# Reshaping a nanobody against an Erythrobacter integron gene cassette protein

The target is an integron gene cassette protein from Erythrobacter, or possibly one domain of it: MADYLGKQLKSDEMIDLLETHALEVVYHFDHFHEGAPDEYRITDASAGFEMLLDESQKVRTVFCYVSAEGGISAIDPAIVGVPFLHSIAEVEATGRTMECEFSSKEGIEFLGRELSWAKLTFGARAWHYEFENAALRKVTLMEGWSAP

The starting nanobody, numbered sequentially along the chain like the target: EVQLVESGGGLVEAGGSLRLSCVASGLTLSNWNLAWFRQVPGQEREFVSHISRKGGYRYYADSVKGRFTISRDNAKNAMYLQMNELKPDDTAVYYCAALEGFFTGHIYILFEVFWGQGTQVTVSS

A model of the two together, with the target as the first chain:
């Protein structure tokens, strides 16, 4: 999955993925959005991933579901292309080995759930690890992401 | 000592309108993605609307599209929810939230969230 970051929707790699997995690109906008960039979404519920593409139809985000949720199956770790790390401490240690930026946050309360995350940042790319009850829940692969 | 305070809830007849307000202290709301959620007792809190930090992109739950409008006023450090054509099914406690991350109601990356304490909206038939 990591190899798809930055790919154009019309690229050979993306066309092959869409055809092989019979995936649809969903164009998402709200009629109240004036001047808003287009958002494109790809979901493979059986393979356990989703993709967001920017207004230029470039893959910017890949969500890899480690646990099944919302009708999306758990992803096979072998296809993700980054290590599955099981704690914030493991992500921090990995960041030291890779000599990249590390950040984290704990104690996030959302919809009755307590979440935490750790993120490794290297250049324009980042790997985001989300935890619930000290268990890895989701790995998100990002390119060109700018937090507010 | 971040605080989000909702106001403007109350009792209204079906078909009526309300405007909810959310005012922040300890945060500059122009730097945050903003959302409204609602909760009926015994049910999970559900997404209502989101306005993005960049570009002012507005997202709505299908149940409220065309009836509700989210907006922000950065000068007042406030966000609003205009609720028109209210139905009994809109009865809930409404919460504002300030979010860091990407949130579209179905897919999100959540770095941080702050919640308000809620305001009751009751729609009578």
């Amino acid at each position: 999955m990591a190899d798809y970051l930055g790919k154009q929707l019309k690229s050979d790699e993306m066309i092959d993925l869409l055809e092989t997995h019979a995936l649809e690109v969903v164009y998402h906008f709200d009629h109240f959005h004036e001047g808003a960039p287009d958002e494109y979404r790809i979901t493979d519920a059986s393979a356990g991933f989703e993709m967001l593409l920017d207004e230029s139809q470039k893959v910017r985000t890949v969500f890899c579901y480690v646990s099944a949720e919302g009708g999306i199956s758990a992803i096979d770790p072998a296809i993700v292309g980054v290590p599955f790390l099981h704690s914030i401490a493991e992500v921090e240690a990995t960041g030291r080995t890779m000599e990249c930026e590390f950040s984290s946050k704990e104690g996030i309360e959302f919809l009755g759930r307590e979440l935490s995350w750790a993120k490794l940042t290297f250049g324009a790319r980042a790997w985001h690890y989300e935890f619930e009850n000290a268990a890895l829940r989701k790995v998100t692969l990002m390119e060109g992401w700018s937090a507010p | 000592e971040v605080q989000l305070v909702e106001s403007g809830g109350g009792l209204v007849e079906a078909g009526g309108s309300l405007r909810l307000s959310c005012v922040a202290s300890g945060l500059t709301l122009s730097n945050w993605n903003l959302a409204w959620f609602r909760q009926v007792p015994g049910q999970e809190r559900e997404f209502v609307s989101h306005i993005s930090r960049k570009g002012g992109y507005r997202y709505y739950a299908d149940s409220v599209k065309g009836r509700f409008t989210i907006s922000r006023d950065n000068a007042k450090n406030a966000m609003y929810l205009q609720m028109n054509e209210l139905k009994p099914d809109d009865t809930a406690v409404y919460y504002c939230a300030a979010l860091e991350g990407f949130f579209t109601g179905h897919i999100y990356i959540l770095f941080e969230v702050f919640w308000g304490q809620g305001t009751q909206v009751t729609v009578s038939s």

Every structure here is computed, and every reported effect rests on the score a structure prediction model gives the interface, not on a measurement.

1. The first variant gives the binder's CDR3 loop tryptophan in place of Phe102, glycine in place of Leu110 and leucine in place of Phe111. It scores far below the starting design, which remains the current lead. In the lead, Phe102 touches target Leu52 and Trp145, Leu110 lies against target Ile108 and Phe110, and Phe111 meets target Trp117, His128 and Ala147. The variant cannot be placed reliably on the target. Disrupted hydrophobic packing is a plausible cause, but no single replacement can be blamed.

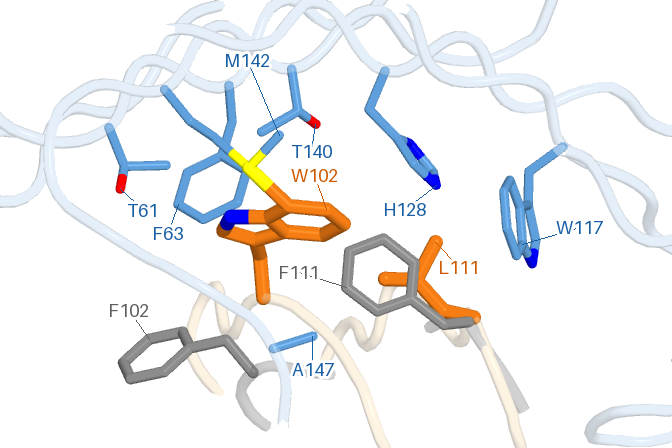
Leucine in place of Phe111 and tryptophan in place of Phe102 near target Phe63, Trp117 and His128, with old side chains gray, new ones orange and target residues blue. Each close-up shows one of several predicted models, with close polar atoms joined by dashes; only those that persist from model to model count as bonds in the text.

2. With serine in place of Arg53, methionine in place of Phe102 and lysine in place of Leu110, the nanobody is expected to be a much weaker binder. Arg53, in CDR2, normally rests on target Pro148. No trustworthy pose emerges, though a charged lysine would probably be ill suited to the nonpolar surface of target Ile108 and Phe110.

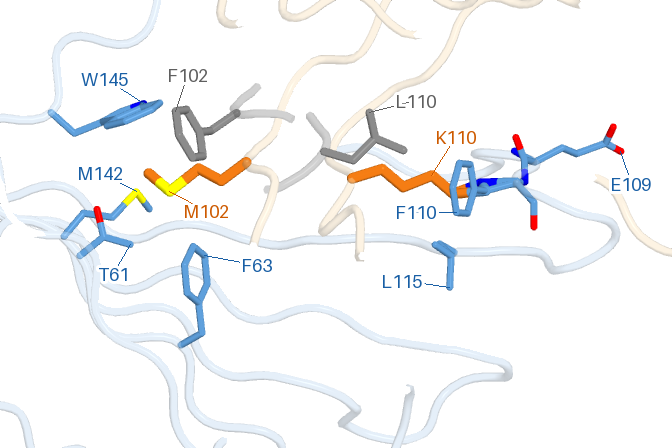
Lysine in place of Leu110 and methionine in place of Phe102, near target Phe63, Phe110 and Trp145.

3. Lysine in place of Arg58, threonine in place of Ile107 and alanine in place of Val113 are together predicted to be neutral, and are not kept. Binder position 58 trades contact with target Phe32 for a salt bridge to Glu34. Thr107 still touches target Phe63 and hydrogen bonds to Arg41 and Glu50, while the small Ala113 only grazes target Phe110. Polar gains may offset lost packing.

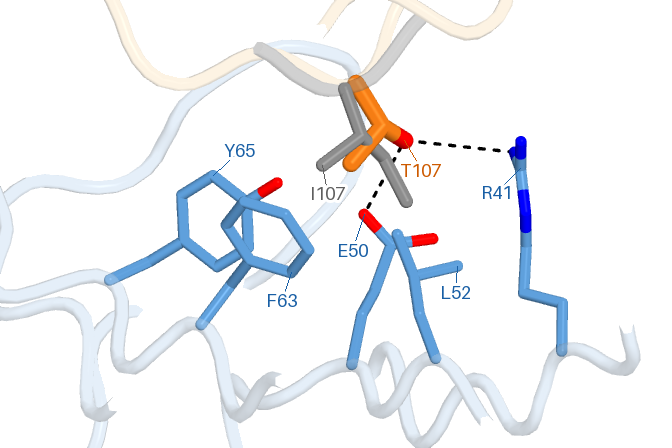
Threonine in place of Ile107, near target Arg41, Glu50 and Phe63.

4. This variant carries methionine in place of Arg58, histidine in place of Tyr59 and serine in place of Gly101, and is greatly inferior by the score. In the lead, the two CDR2 residues lean on target Phe32 and His33, while Gly101 hardly reaches the target. Glycine may permit a backbone shape that CDR3 needs, but without a dependable pose the cause stays open.

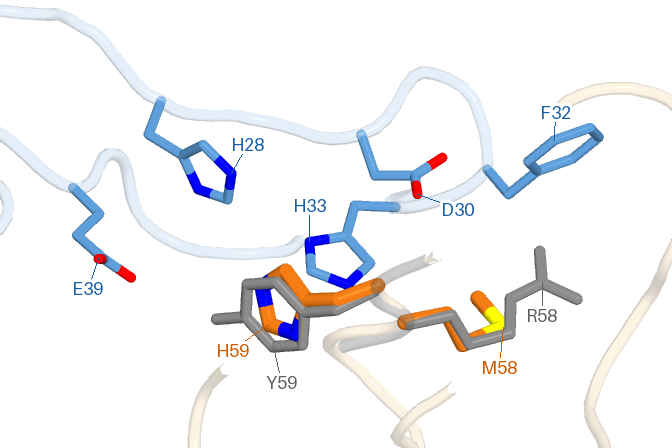
Methionine in place of Arg58 and histidine in place of Tyr59, overlaid on the earlier design's pose near target Phe32 and His33.

5. Methionine in place of Ser52, tyrosine in place of Phe102 and aspartate in place of Glu112 give a better predicted binder, which becomes the current lead. Tyr102 keeps target Leu52 and Trp145 and adds Thr61 and Phe63. The shorter Asp112 retains the salt bridge to target Lys105 and also packs against it, while binder position 52 makes no consistent contact before or after. Fuller packing may account for the gain, although the three contributions cannot be separated.

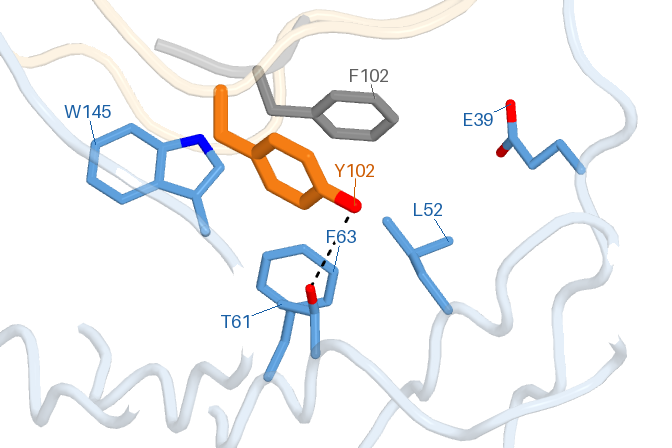
Tyrosine in place of Phe102, among target Leu52, Thr61, Phe63 and Trp145.

6. Serine in place of the binder's Leu110 is predicted to be strongly deleterious. Leucine covers target Ile108 and Phe110, whereas the serine variant finds no convincing position on the target. Because this replacement stands alone, it suggests that a small polar side chain cannot supply the hydrophobic contact needed here.

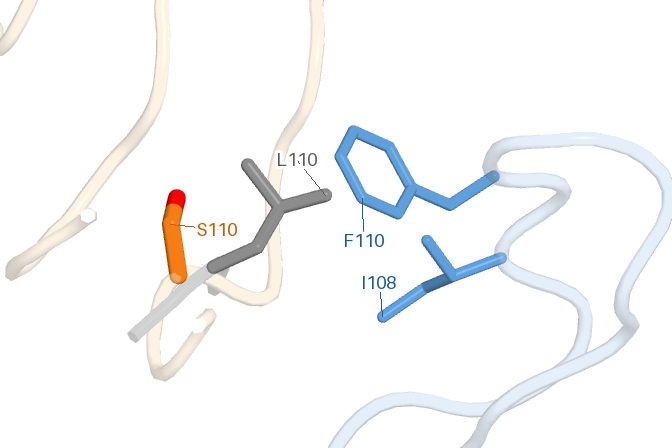
Serine in place of Leu110, beside target Ile108 and Phe110.

7. Proline in place of Tyr57 in CDR2 scores about level with the current lead and is set aside. Tyrosine touches Ala36 and Pro37 in a target loop, while proline reaches only Ala36. The aromatic ring's extra contact appears to add little.

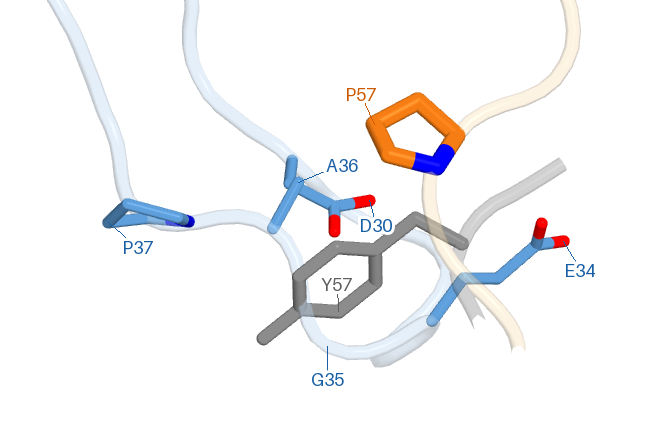
Proline in place of Tyr57, beside target Gly35, Ala36 and Pro37.

8. Serine in place of Arg58 is predicted to be neutral, so the lead is unchanged. In this lead the arginine only brushes target His33. Serine packs against that histidine and forms a backbone hydrogen bond with it, and binder Trp115 gains contact with target Leu111. Added contacts evidently do not guarantee a better score.

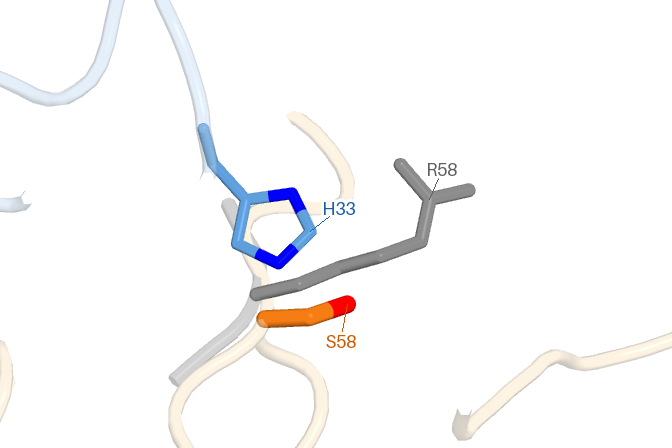
Serine in place of Arg58, beside target His33.

9. A variant with phenylalanine in place of Tyr102, valine in place of Ile107 and phenylalanine in place of Tyr108 scores below the current lead. The lead's Tyr108 hydrogen bonds to target Arg41 and lies on Leu52 and Phe63, but Phe108 keeps only a backbone hydrogen bond to target Lys138. Binder position 107 shifts from target Phe110 to Phe63, and position 102 loses target Thr61. The missing hydroxyl at 108 is a reasonable suspect, though it is not tested alone.

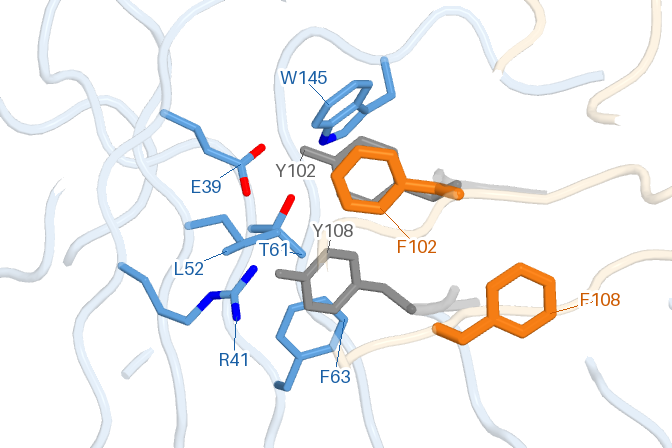
Phenylalanine in place of both Tyr108 and Tyr102, near target Arg41, Leu52, Thr61 and Phe63.

10. Isoleucine in place of Gly101 makes a far poorer predicted binder, with no reliable pose. The glycine scarcely touches target Trp145, so lost contacts do not explain the result. A bulky, branched residue may crowd CDR3 or prevent a bend that glycine allows, which would also fit the serine in variant 4.

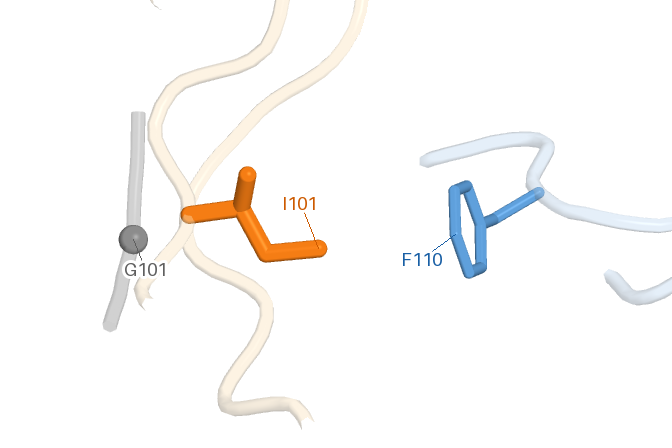
Isoleucine in place of Gly101, with target Phe110.

11. Aspartate in place of Tyr57, glutamate in place of Arg58 and proline in place of Glu100 together score far below the current lead. The original Tyr57 meets target Ala36 and Pro37, Arg58 skims target His33, and Glu100 rests on target Pro148. The new contacts are too uncertain to read. Added negative charge near target Glu34 could be repelled, or proline could distort CDR3.

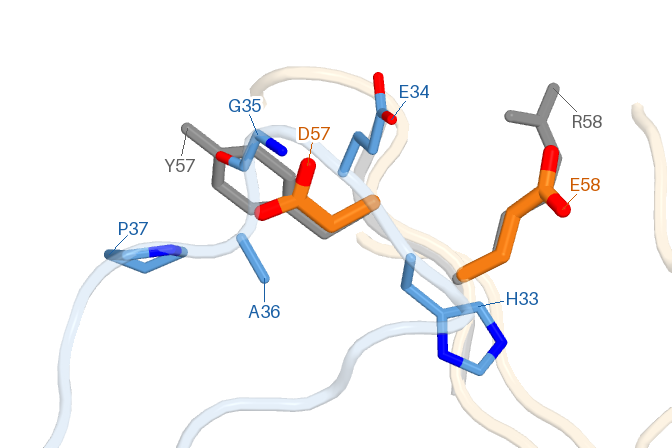
Aspartate in place of Tyr57 and glutamate in place of Arg58, overlaid on the earlier design's pose near target His33, Glu34 and Ala36.

12. With methionine in place of Leu99, serine in place of Ile109 and methionine in place of Val113, the design is expected to bind much more weakly. The lead's Leu99 and Val113 make only glancing contacts, but Ile109 sits against Phe63, His128 and Thr140 on the target's strands. Serine would probably leave that surface poorly filled, though no credible pose is available to check this and the methionines may also contribute.

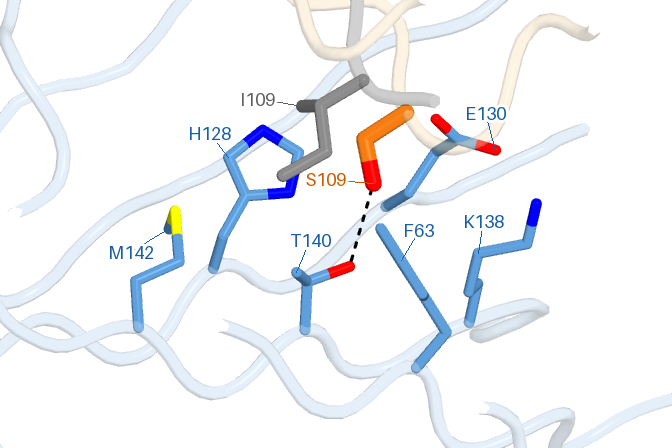
Serine in place of Ile109, near target Phe63, His128 and Thr140.

13. Tyrosine in place of Thr104, asparagine in place of Gly105 and phenylalanine in place of Leu110 are jointly predicted to be deleterious. Binder position 104 exchanges a hydrogen bond with target Glu39 for one with His28, and Asn105 finds no lasting partner. The new phenylalanine touches the target's Phe110 but not Ile108. Binder Tyr108 also loses target Arg41 and Leu52, which suggests that the larger side chains unsettle their neighbours.

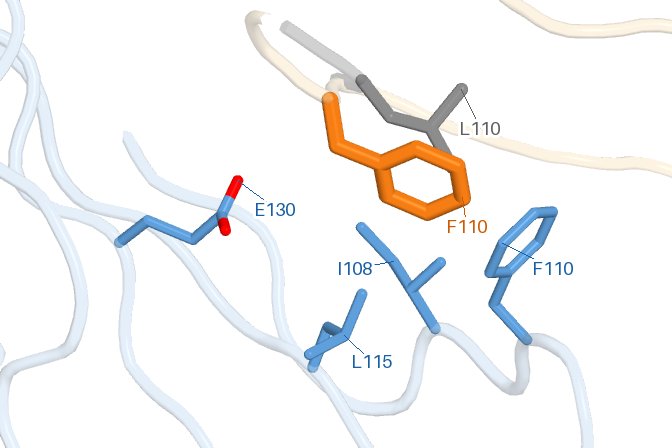
Phenylalanine in place of binder Leu110, near target Ile108, Phe110 and Leu115.

14. The combination of proline in place of Leu99, arginine in place of Tyr102 and leucine in place of Phe111 is far inferior by the score. The model cannot settle on a pose. Arginine would bring charge to the largely nonpolar patch around target Leu52 and Phe63, leucine removes the ring that meets target Trp117 and His128, and proline restricts the backbone. Any of these could be responsible.

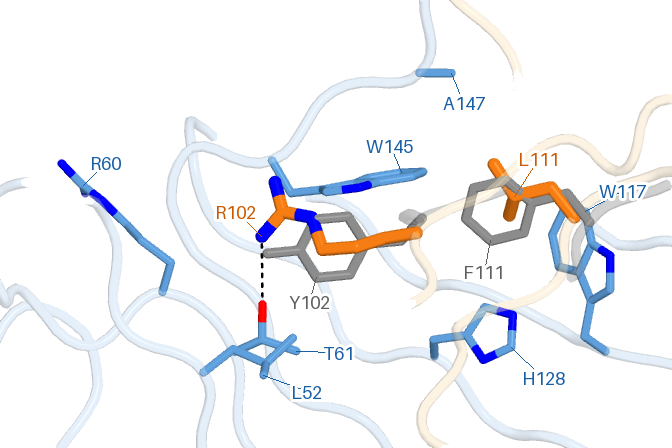
Leucine in place of Phe111 and arginine in place of Tyr102, near target Leu52, Trp117, His128 and Trp145.

15. Isoleucine in place of Tyr57 leaves the score essentially unchanged and is not carried forward. Like proline, it keeps target Ala36 and gives up Pro37, while binder Tyr60 picks up target Phe32. Position 57 seems tolerant of quite different uncharged shapes.

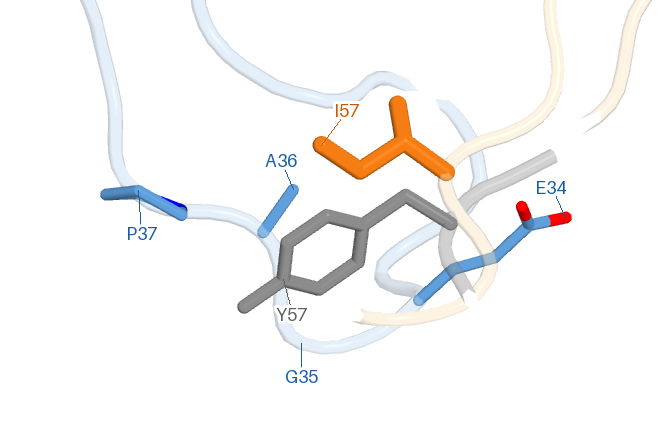
Isoleucine in place of Tyr57, beside target Gly35, Ala36 and Pro37.

16. Valine in place of the binder's Leu110 is predicted to be beneficial, and this variant becomes the current lead. Valine stays on target Phe110 but loses Ile108, so the contacts alone do not explain the gain. Taken with the earlier glycine, lysine, serine and phenylalanine variants, the result suggests that a compact hydrophobic side chain fits best, although only serine and valine are tested singly.

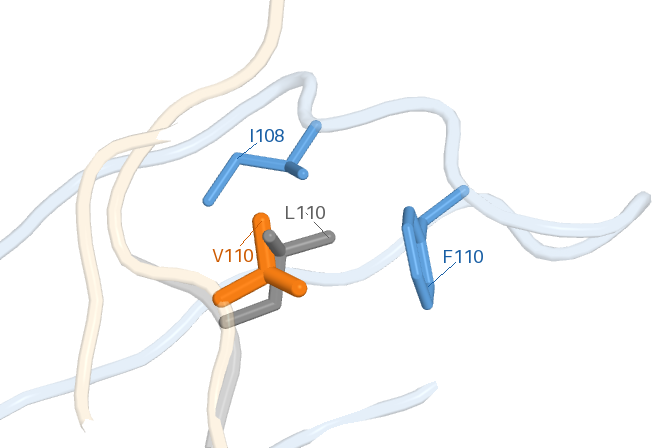
Valine in place of Leu110, beside target Ile108 and Phe110.

17. A variant with phenylalanine in place of Tyr102, histidine in place of Gly105 and leucine in place of Ile109 scores above the current lead and succeeds it. Where glycine hardly reaches target Glu39, His105 hydrogen bonds to it and lies against target His28. Phe102 gives up a hydrogen bond to target Thr61 and contact with Trp145, but gains Leu52 and Phe63. Leu109 keeps isoleucine's partners. The histidine's contacts are an appealing explanation, but the credit belongs to the set.

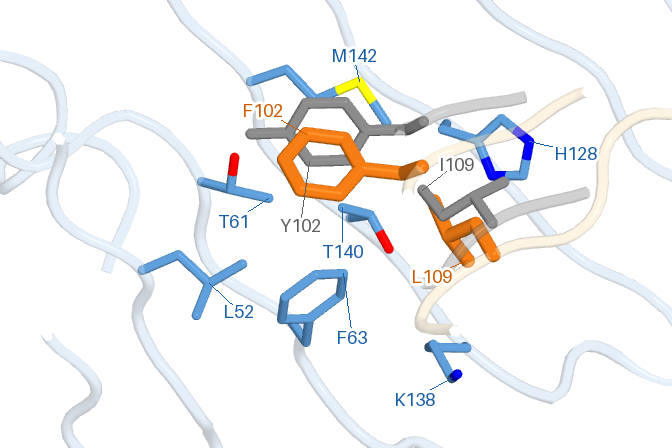
Phenylalanine in place of Tyr102 and leucine in place of Ile109, near target Leu52, Phe63, His128 and Thr140.

18. Threonine in place of Arg58, tryptophan in place of Tyr108 and isoleucine in place of Leu109 yield a poorer predicted binder, and the lead stands. The lead's Tyr108 hydrogen bonds to target Glu39, packs against Leu52 and Phe63, and has a backbone hydrogen bond with Lys138. Tryptophan loses all of these and touches target Phe110 instead, perhaps because it is too large for the tyrosine's site. Thr58 also lacks the salt bridge that this lead makes with target Glu34, and Ile109 misses target Thr140.

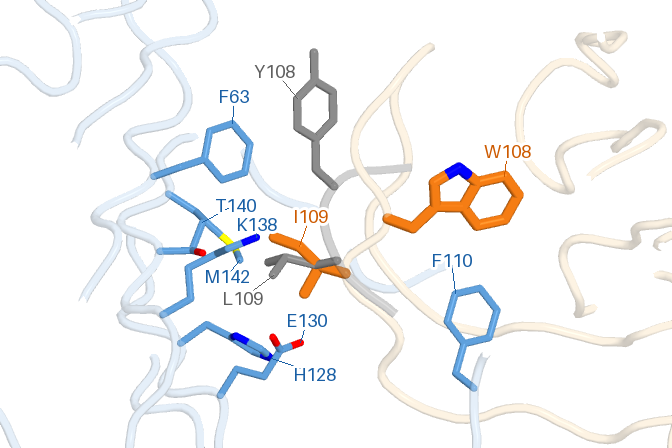
Isoleucine in place of Leu109 and tryptophan in place of Tyr108, near target Phe63, Phe110, Lys138 and Thr140.

The best design overall is variant 17, which differs from the start by Met52, His105, Leu109, Val110 and Asp112. It scores far above the starting nanobody, and its interface is predicted with moderate confidence.

Its sequence: EVQLVESGGGLVEAGGSLRLSCVASGLTLSNWNLAWFRQVPGQEREFVSHIMRKGGYRYYADSVKGRFTISRDNAKNAMYLQMNELKPDDTAVYYCAALEGFFTHHIYLVFDVFWGQGTQVTVSS

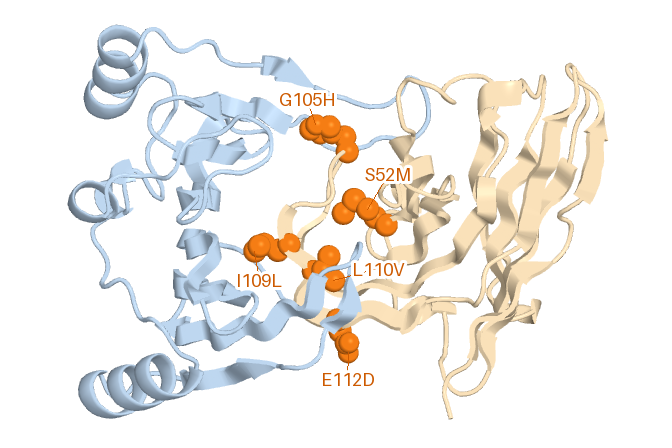
The whole final complex, with the target pale blue, the binder pale orange and side chains that differ from the start as orange spheres.

Against this target, the predictions favor a binder whose CDR3 lays well-fitted nonpolar side chains across the strands. That means phenylalanine or tyrosine at 102 by target Leu52 and Phe63, leucine or isoleucine at 109 by target Phe63, His128 and Thr140, and a compact valine at 110 on the target's Phe110. Binder Phe111, on target Trp117 and His128, seems worth keeping, though it is only replaced in combinations. Framework Phe37, Arg45 and Trp115 complete the cover over target Phe110 and Leu111.

Around this core, the favored design directs Thr104, His105 and Tyr108 toward target Glu39 for hydrogen bonds, and pairs Asp112 with target Lys105. CDR2 positions 57 and 58 tolerate several replacements without predicted gain. The clearest things to avoid in the binder are serine at 110 and bulk in place of Gly101. Combined replacements also argue, less directly, against a polar residue at 109, charge at 102 or 110, proline at 99 or 100, and other aromatics in place of Tyr108.